Engineer: The target is a VOC family protein from Streptomyces: MSILKTYARLYADSVEQALPLLQQLTGSAEPDLRFTDGEVELVGIGDFLLFAGPPEERAKHMHASATVVVADLDDLTETLIAGGAVITEAATPAPTGRYLYARHVGGPEVEYVEWTPDLVQRIISQ

The starting nanobody, numbered sequentially along its chain, is: QVQLVESGGGLVQAGGSLRLSCAASGSISSIDNSGWYRQAPGKQRELVAAILIDGLPLYADSVKGRFTLSRDNAKNTVYLQMNSLKPEDTAVYYCNVNAGRNYWGQGTQVTVSS

Backbone model:
């Protein structure tokens, strides 16, 4: 099990309004990840993952404190359960690979993601 | 309202090829991400291939090098060219398109015989 990247999650009405400051703060000219889930656009830039869209739609994503990209979601699941965490949403396919949610001891909830090999190479290896 | 029409599935011998098509009809301003998923009997649905907003395709490890995902924006159609098919590729293939909302096709059966 290897953590490849940790995102701080941010929420906004639109990418247009939020992205310029993130570009300035991270020094990144362009996001390295953009995709949509319904009316919500997800934008990865530096170590931020921006969820932009209507308030009621983006609120569905606000229960998690972080998004953590890992090399192997099955190995991670074994470690989480052994450590007392509870899987709150089982592994589910997504355009980038697959994800799950887990609640850690003490209550914080985290999204764990396993990316496709192409995406790992594009974002982590570069 | 958007409707997805999948076609191109069927029965093929191992080593053969199929081309799946997913035509989106209705009031569509733009397709953001699109792709194909599959579900074999007794298994969970899995990602096969996806194109994100930036247009670069991502593939599951099991199909990389054999399958090619493409999109014709003028026709609002997503294609999956499936070459060197194996019996383990047998599944129902589902088109997924996000265009303001997530839309799913009803599925098309692909059966690869040995």
């Amino acid at each position: 099990m290897s953590i490849l990247k940790t995102y701080a999650r941010l929420y906004a009405d639109s990418v247009e309004q939020a992205l310029p400051l993130l570009q300035q703060l991270t020094g990144s000219a362009e996001p390295d990840l953009r995709f949509t889930d319904g009316e919500v656009e997800l934008v990865g830039i530096g170590d931020f993952l921006l969820f932009a869209g209507p308030p009621e739609e983006r609120a569905k994503h606000m229960h998690a404190s972080a998004t953590v990209v890992v090399a192997d979601l099955d190995d991670l699941t074994e470690t989480l359960i052994a450590g007392g965490a509870v899987i709150t949403e089982a592994a589910t396919p997504a355009p980038t690979g697959r994800y799950l949610y887990a609640r850690h001891v003490g209550g914080p909830e985290v999204e764990y993601v396993e990316w496709t090999p192409d995406l790992v190479q594009r974002i982590i290896s570069q | 309202q958007v409707q997805l029409v999948e076609s191109g599935g069927g029965l093929v011998q191992a080593g053969g090829s199929l081309r799946l098509s997913c035509a989106a009809s209705g009031s569509i301003s733009s397709i953001d991400n699109s792709g194909w998923y599959r579900q074999a009997p007794g298994k969970q649905r899995e990602l096969v291939a996806a194109i994100l907003i930036d247009g670069l395709p991502l593939y599951a490890d099991s199909v990389k090098g054999r399958f090619t995902l493409s999109r014709d924006n003028a026709k609002n159609t997503v294609y999956l060219q499936m070459n060197s098919l194996k019996p383990e590729d047998t599944a129902v293939y589902y088109c997924n398109v996000n265009a303001g909302r997530n839309y799913w096709g009803q599925g098309t059966q692909v059966t690869v015989s040995s």

Analyst: Every structure and every effect on binding here is a computed prediction, not a measurement.

Engineer: The first trial changes the binder's leucine 56 to phenylalanine, in CDR2, where the leucine rests against target Arg122. What happens?

Analyst: It comes out far behind in the prediction, with no reliable binding pose. The rigid ring may fit poorly among its present neighbors, though there are no trustworthy contacts to confirm that.

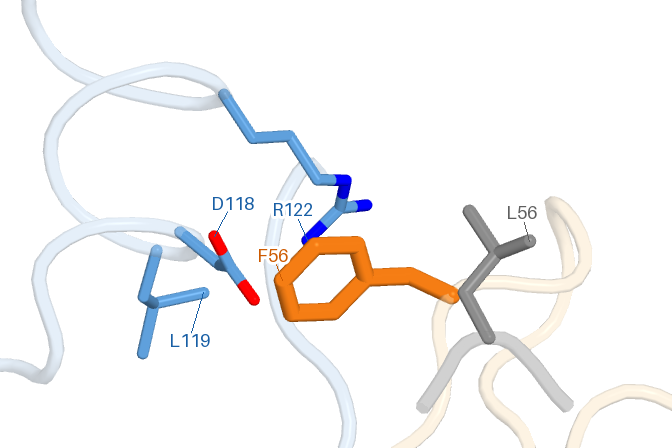
Leucine 56 to phenylalanine, with the old side chain gray, the new one orange and target Asp118, Leu119 and Arg122 blue. Only one of the repeated predictions is pictured each time, with dashes for its possible hydrogen bonds; only those that persist from model to model count as bonds in the text.

Engineer: What about arginine 101 to threonine in CDR3? The arginine only grazes target Gly38.

Analyst: Predicted binding is greatly reduced, and the binder's placement becomes uncertain. So faint a contact doesn't explain that, but the positive charge may complement the target's acidic Asp37 and Glu39.

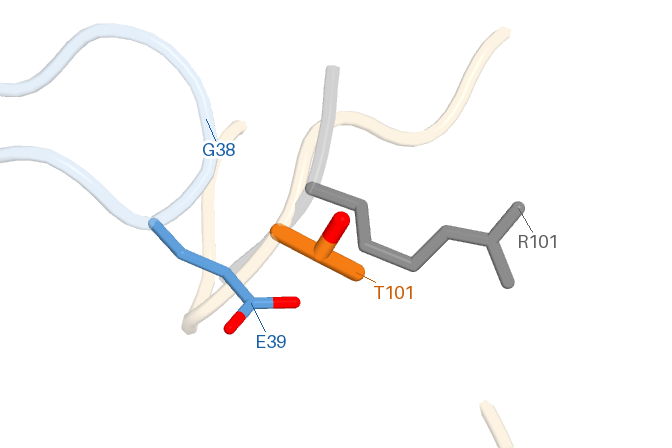
Arginine 101 to threonine, beside target Gly38 and Glu39.

Engineer: Also in CDR3, Asn98 touches and hydrogen-bonds to target Thr36 and the Gly38 backbone. How does asparagine 98 to aspartate fare?

Analyst: It is strongly disfavored by the calculation and yields no dependable complex. Aspartate keeps the shape but trades a hydrogen-bond donor for a negative charge, which this version of the binder may not tolerate near an acidic loop.

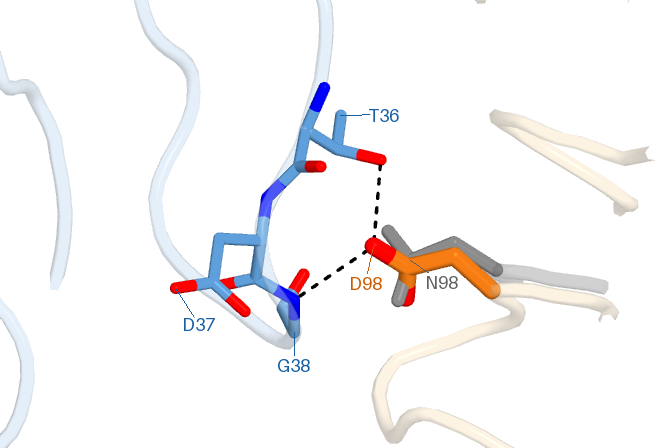
Asparagine 98 to aspartate, with target Thr36, Asp37 and Gly38.

Engineer: Next come isoleucine 53 to leucine and leucine 58 to isoleucine in CDR2, plus arginine 101 to threonine. Ile53 lies against target Arg34, Phe35 and Glu41, Leu58 meets target Leu119, and Arg101 brushes target Gly38.

Analyst: The set is predicted to be very damaging, leaving the pose unresolved. Thr101 does that alone, so the CDR2 mutations can't be judged.

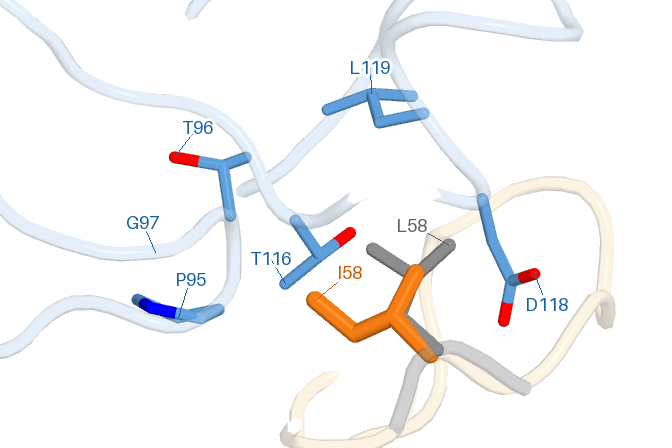
Leucine 58 to isoleucine, overlaid on the earlier pose near target Pro95, Thr116 and Leu119.

Engineer: And asparagine 98 to glutamine, at the position bonded to target Thr36 and Gly38?

Analyst: It falls far behind the working design, still the starting sequence, and has no credible predicted pose. An extra methylene may push the amide past its hydrogen-bond partners.

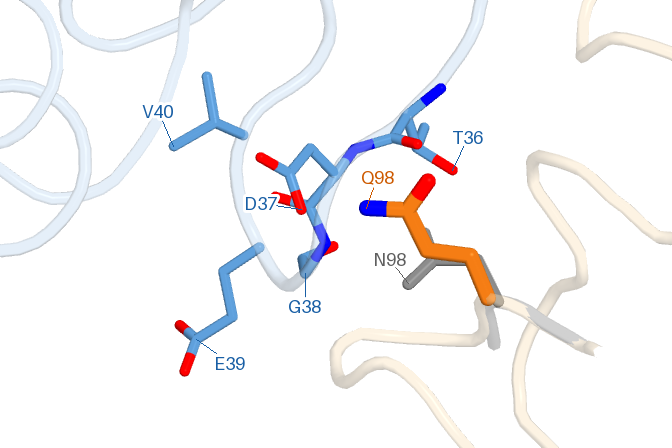
Asparagine 98 to glutamine, laid onto the earlier pose beside target Thr36 through Val40.

Engineer: What does arginine 101 to aspartate do, given that light touch on target Gly38?

Analyst: It is expected to reduce affinity sharply, and no clear interface emerges. Reversing the charge near the target's acidic loop plausibly turns attraction into repulsion.

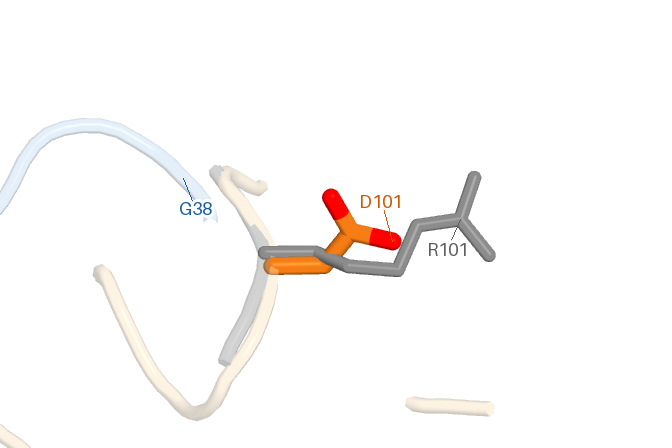
Arginine 101 to aspartate, superimposed on the earlier pose by target Gly38.

Engineer: Now take aspartate 32 to valine in CDR1, aspartate 54 to asparagine in CDR2 and glycine 100 to asparagine in CDR3. Asp32 touches target Thr36, Asp54 forms a salt bridge with target Arg122, and Gly100 bonds backbone to backbone with target Glu39.

Analyst: The calculation heavily disfavors them and can't place the binder reliably. Losing the salt bridge or glycine's backbone freedom could be responsible, but neither is isolated.

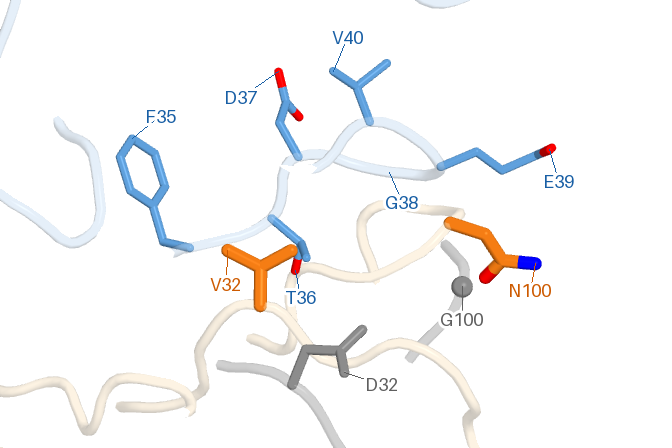
Aspartate 32 to valine and glycine 100 to asparagine, overlaid on the earlier pose near target Thr36 and Glu39.

Engineer: How about asparagine 33 to methionine, leucine 52 to phenylalanine and leucine 56 to glutamate? In CDR1, Asn33 touches target Phe35 and hydrogen-bonds to Thr36's side chain and backbone. In CDR2, Leu52 contacts target Phe35 and Pro95, and Leu56 meets target Arg122.

Analyst: Predicted binding drops steeply, with no settled pose. Methionine can't reproduce those hydrogen bonds, although the larger ring or the added charge might matter as much.

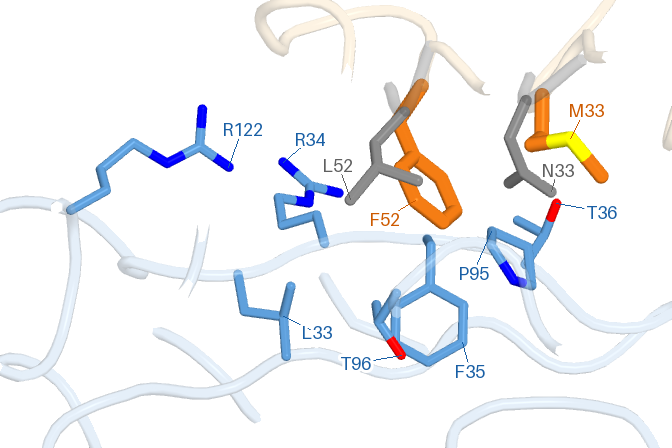
Leucine 52 to phenylalanine and asparagine 33 to methionine, laid onto the earlier pose by target Phe35, Thr36 and Pro95.

Engineer: Another trial combines aspartate 32 to threonine, proline 57 to valine and asparagine 102 to threonine. Asp32 meets target Thr36, CDR2's Pro57 skims target Asp118, and CDR3's Asn102 hydrogen-bonds to target Asp37.

Analyst: This comes out far behind in the prediction, its docking uncertain. Threonine may not reach Asp37, or removing proline may loosen CDR2.

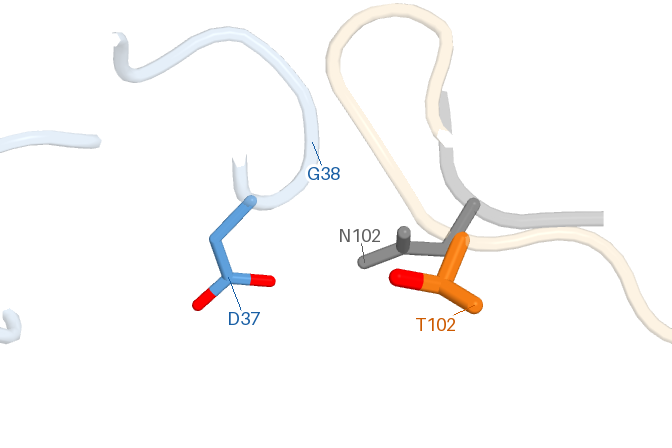
Asparagine 102 to threonine, overlaid on the earlier pose with target Asp37 and Gly38.

Engineer: What of aspartate 32 to tyrosine, asparagine 98 to lysine and asparagine 102 to histidine? The original residues engage the target from Thr36 to Gly38.

Analyst: Together they are predicted to be highly damaging, and no convincing complex forms. The larger side chains may crowd a stretch that short polar ones hold.

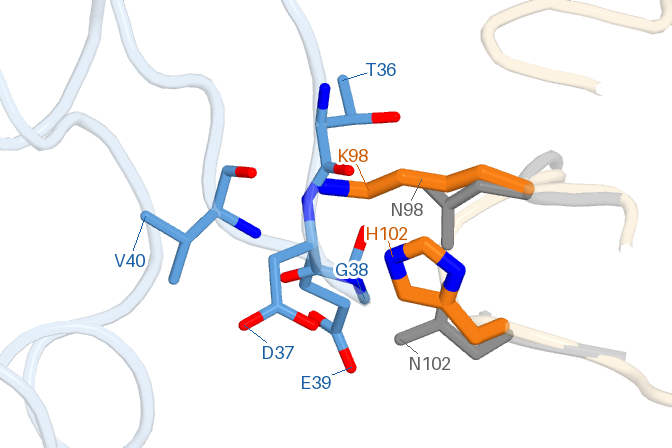
Asparagine 98 to lysine and asparagine 102 to histidine, set on the earlier pose beside target Thr36, Asp37 and Gly38.

Engineer: And aspartate 32 to lysine, asparagine 98 to tyrosine and glycine 100 to alanine, where the old residues contact target Thr36, Gly38 and Glu39?

Analyst: Expected affinity is much lower, and the pose is undetermined. Added bulk is again a possible cause, and a positive charge at 32 doesn't rescue this combination.

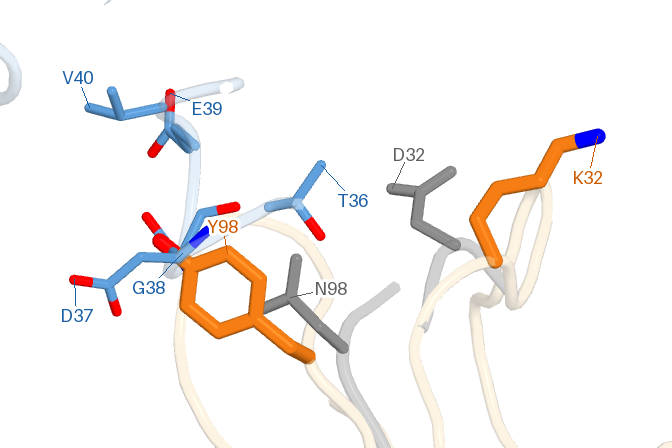
Asparagine 98 to tyrosine and aspartate 32 to lysine, overlaid on the earlier pose along target Thr36 through Val40.

Engineer: What happens with asparagine 102 to serine alone, at the hydrogen bond to target Asp37?

Analyst: It is strongly disfavored by the calculation, with no reliable contacts to read. Serine is polar but shorter, so reach may matter here.

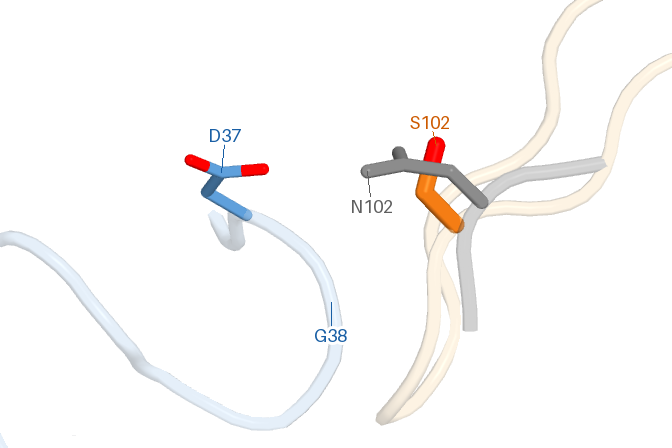
Asparagine 102 to serine, near target Asp37 and Gly38.

Engineer: Binder Leu52 sits against target Phe35 and Pro95. How does leucine 52 to alanine do?

Analyst: Predicted binding is greatly reduced, and the binder finds no definite position. A lone methyl group probably leaves a gap where leucine bridges two nonpolar surfaces.

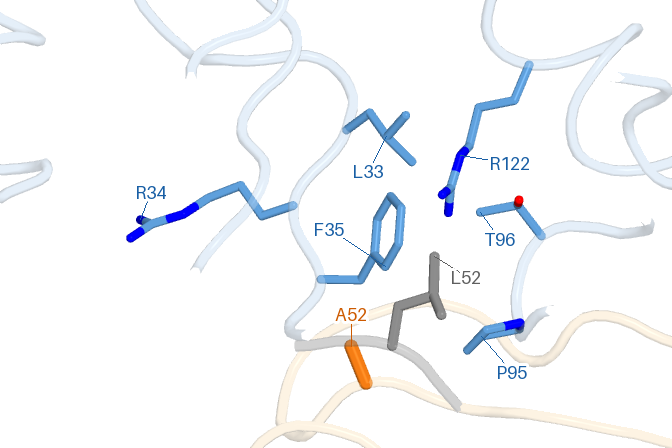
Leucine 52 to alanine, laid onto the earlier pose by target Phe35 and Pro95.

Engineer: Next are leucine 52 to phenylalanine, leucine 58 to tyrosine and asparagine 98 to serine. On the target, the first position touches Phe35 and Pro95, the second Leu119, and the third Thr36 and Gly38.

Analyst: The variant lands far behind in the prediction, without a trustworthy pose. The rings may overfill their sites, or serine may miss the hydrogen bonds; the trial can't separate these.

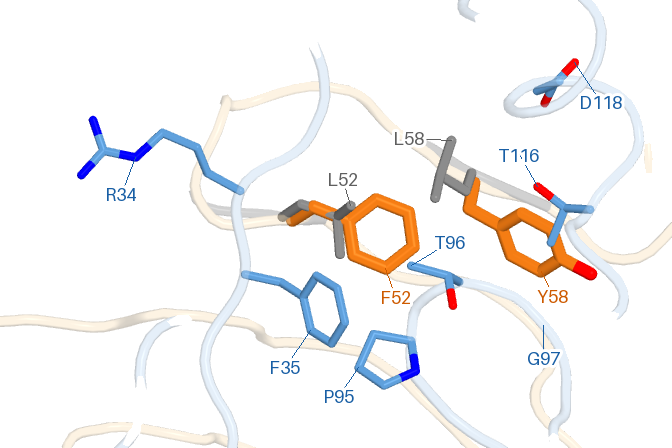
Leucine 52 to phenylalanine and leucine 58 to tyrosine, overlaid on the earlier pose near target Phe35, Pro95 and Thr116.

Engineer: And arginine 101 to phenylalanine, at the glancing contact with target Gly38?

Analyst: That is predicted to be severely damaging, with the interface unresolved. Polar, acidic and aromatic replacements all fare alike, suggesting that arginine contributes through its charge or by shaping CDR3.

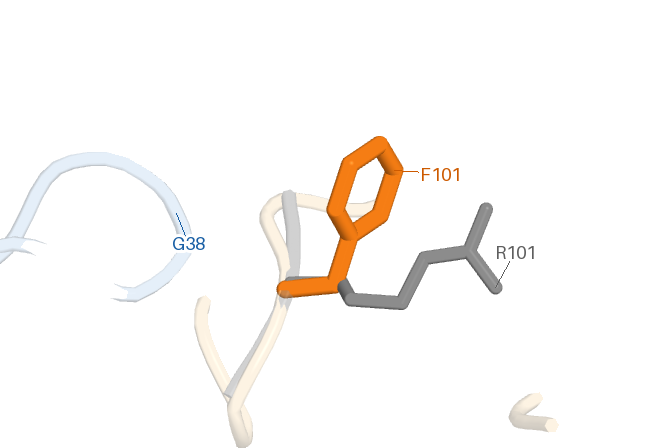
Arginine 101 to phenylalanine, superimposed on the earlier pose beside target Gly38.

Engineer: What about aspartate 32 to asparagine, where CDR1 rests on target Thr36?

Analyst: It comes out ahead in the prediction and becomes the working design. Asn32 still touches Thr36. Elsewhere, binder Leu58 gains contact with target Asp118 and binder Asn102 bonds to the target's Gly38 backbone, while binder Asn98 loses its packing against Gly38. Since size hardly changes, the likely benefit is shedding a negative charge near the target's acidic loop.

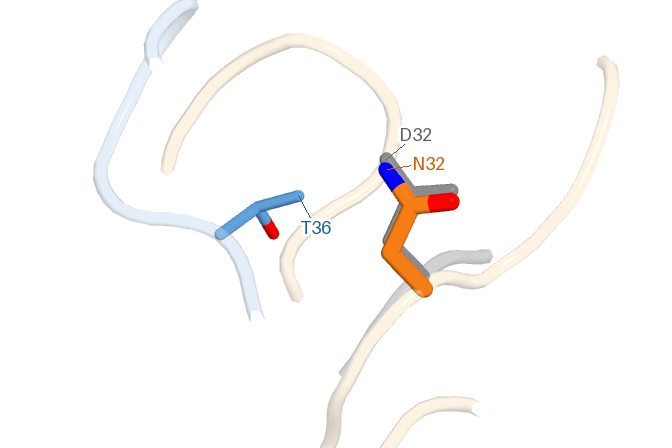
Aspartate 32 to asparagine, with target Thr36.

Engineer: On that background come leucine 56 to phenylalanine, leucine 58 to asparagine and asparagine 98 to aspartate. Leu56 touches target Arg122, and Leu58 now lies against target Thr116, Asp118 and Leu119. Asn98 rests on target Thr36 and bonds to it and to the Gly38 backbone.

Analyst: The combination is expected to enhance affinity, and all three mutations join Asn32 in the working design. Phe56 spreads across target Asp118, Leu119 and Arg122. Asn58 keeps leucine's contacts and adds hydrogen bonds to target Thr116 and the Pro95 backbone. Asp98 retains the hydrogen bonds but no longer packs against Thr36. Binder Asn33 gains packing there, while binder Asn102 loses its bond to Gly38.

Phe56 and Asp98 are each strongly disfavored alone in the starting design, so context matters. Asn58 may anchor CDR2 in a way that accommodates the ring, and the earlier loss of charge at 32 may make Asp98 acceptable. No single mutation can take the credit.

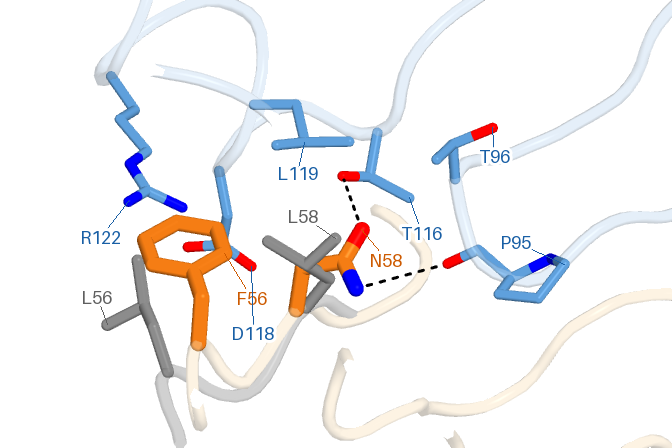
Leucine 58 to asparagine and leucine 56 to phenylalanine, with target Pro95, Thr116, Asp118, Leu119 and Arg122.

Engineer: Now consider leucine 52 to valine, asparagine 58 to lysine and asparagine 102 to arginine. Leu52 contacts target Phe35 and Pro95, Asn58 bonds to target Pro95 and Thr116, and Asn102 bonds to target Asp37.

Analyst: Against the working design, predicted binding is far weaker, and no pose is dependable. Valine may be too short, and the long basic side chains may disrupt close hydrogen bonds despite the acidic residues nearby.

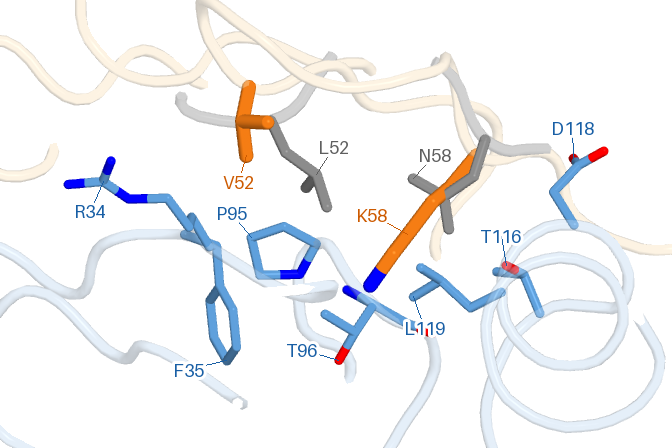
Asparagine 58 to lysine and leucine 52 to valine, overlaid on the earlier pose near target Phe35, Pro95 and Thr116.

Engineer: How do leucine 52 to threonine, isoleucine 53 to valine and phenylalanine 56 to tyrosine fare? Leu52 meets target Phe35 and Pro95, Ile53 now covers target Arg34 through Thr36, and Phe56 lies on target Asp118, Leu119 and Arg122.

Analyst: They are heavily disfavored by the calculation, which leaves the complex uncertain. Shrinking 52 and 53 could weaken the nonpolar cover over Phe35, and tyrosine's hydroxyl may fit poorly, but the effects aren't separated.

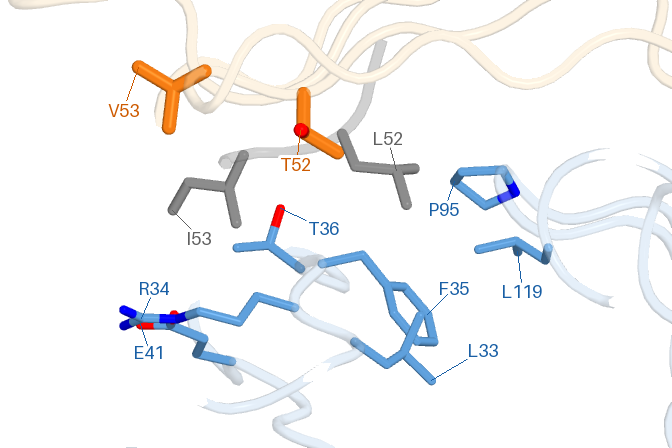
Isoleucine 53 to valine and leucine 52 to threonine, laid onto the earlier pose by target Arg34, Phe35 and Pro95.

Engineer: Which design is best overall?

Analyst: The one carrying aspartate 32 to asparagine, leucine 56 to phenylalanine, leucine 58 to asparagine and asparagine 98 to aspartate. It comes out far ahead of the start in the prediction, with a confidently modelled interface.

Its sequence is: QVQLVESGGGLVQAGGSLRLSCAASGSISSINNSGWYRQAPGKQRELVAAILIDGFPNYADSVKGRFTLSRDNAKNTVYLQMNSLKPEDTAVYYCNVDAGRNYWGQGTQVTVSS

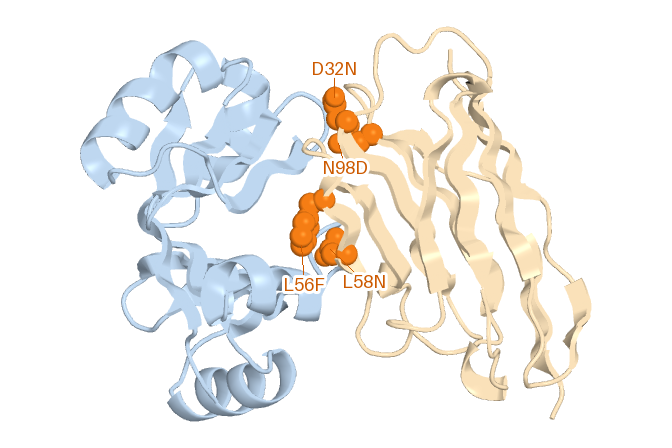
The final complex, with the target pale blue, the binder pale orange and side chains that differ from the start as orange spheres.

Engineer: So what does this target want from a binder?

Analyst: Along target Thr36 to Gly38, the predictions favor short polar side chains: binder Asn32 for contact, and Asn33, Asp98 and Asn102 for hydrogen bonds. They also favor keeping binder Arg101, despite how little it touches.

Target Phe35 and Pro93 to Pro95 take largely nonpolar cover from binder Leu52 and Ile53, supported by framework Tyr37 and Leu47 and by Ala50 in CDR2. Around the target's helix, the favored arrangement has aromatic Phe56 beside hydrogen-bonding Asn58, with salt bridges from binder Asp54 to target Arg122 and from binder Lys64 to target Asp118.

The predictions argue against trimming binder position 52 to alanine or 102 to serine, lengthening 98, or replacing Arg101, and they prefer a neutral amide to an acid at 32. Phe56 and Asp98 are favored only in the design that also has Asn32 and Asn58, so those four are best kept together.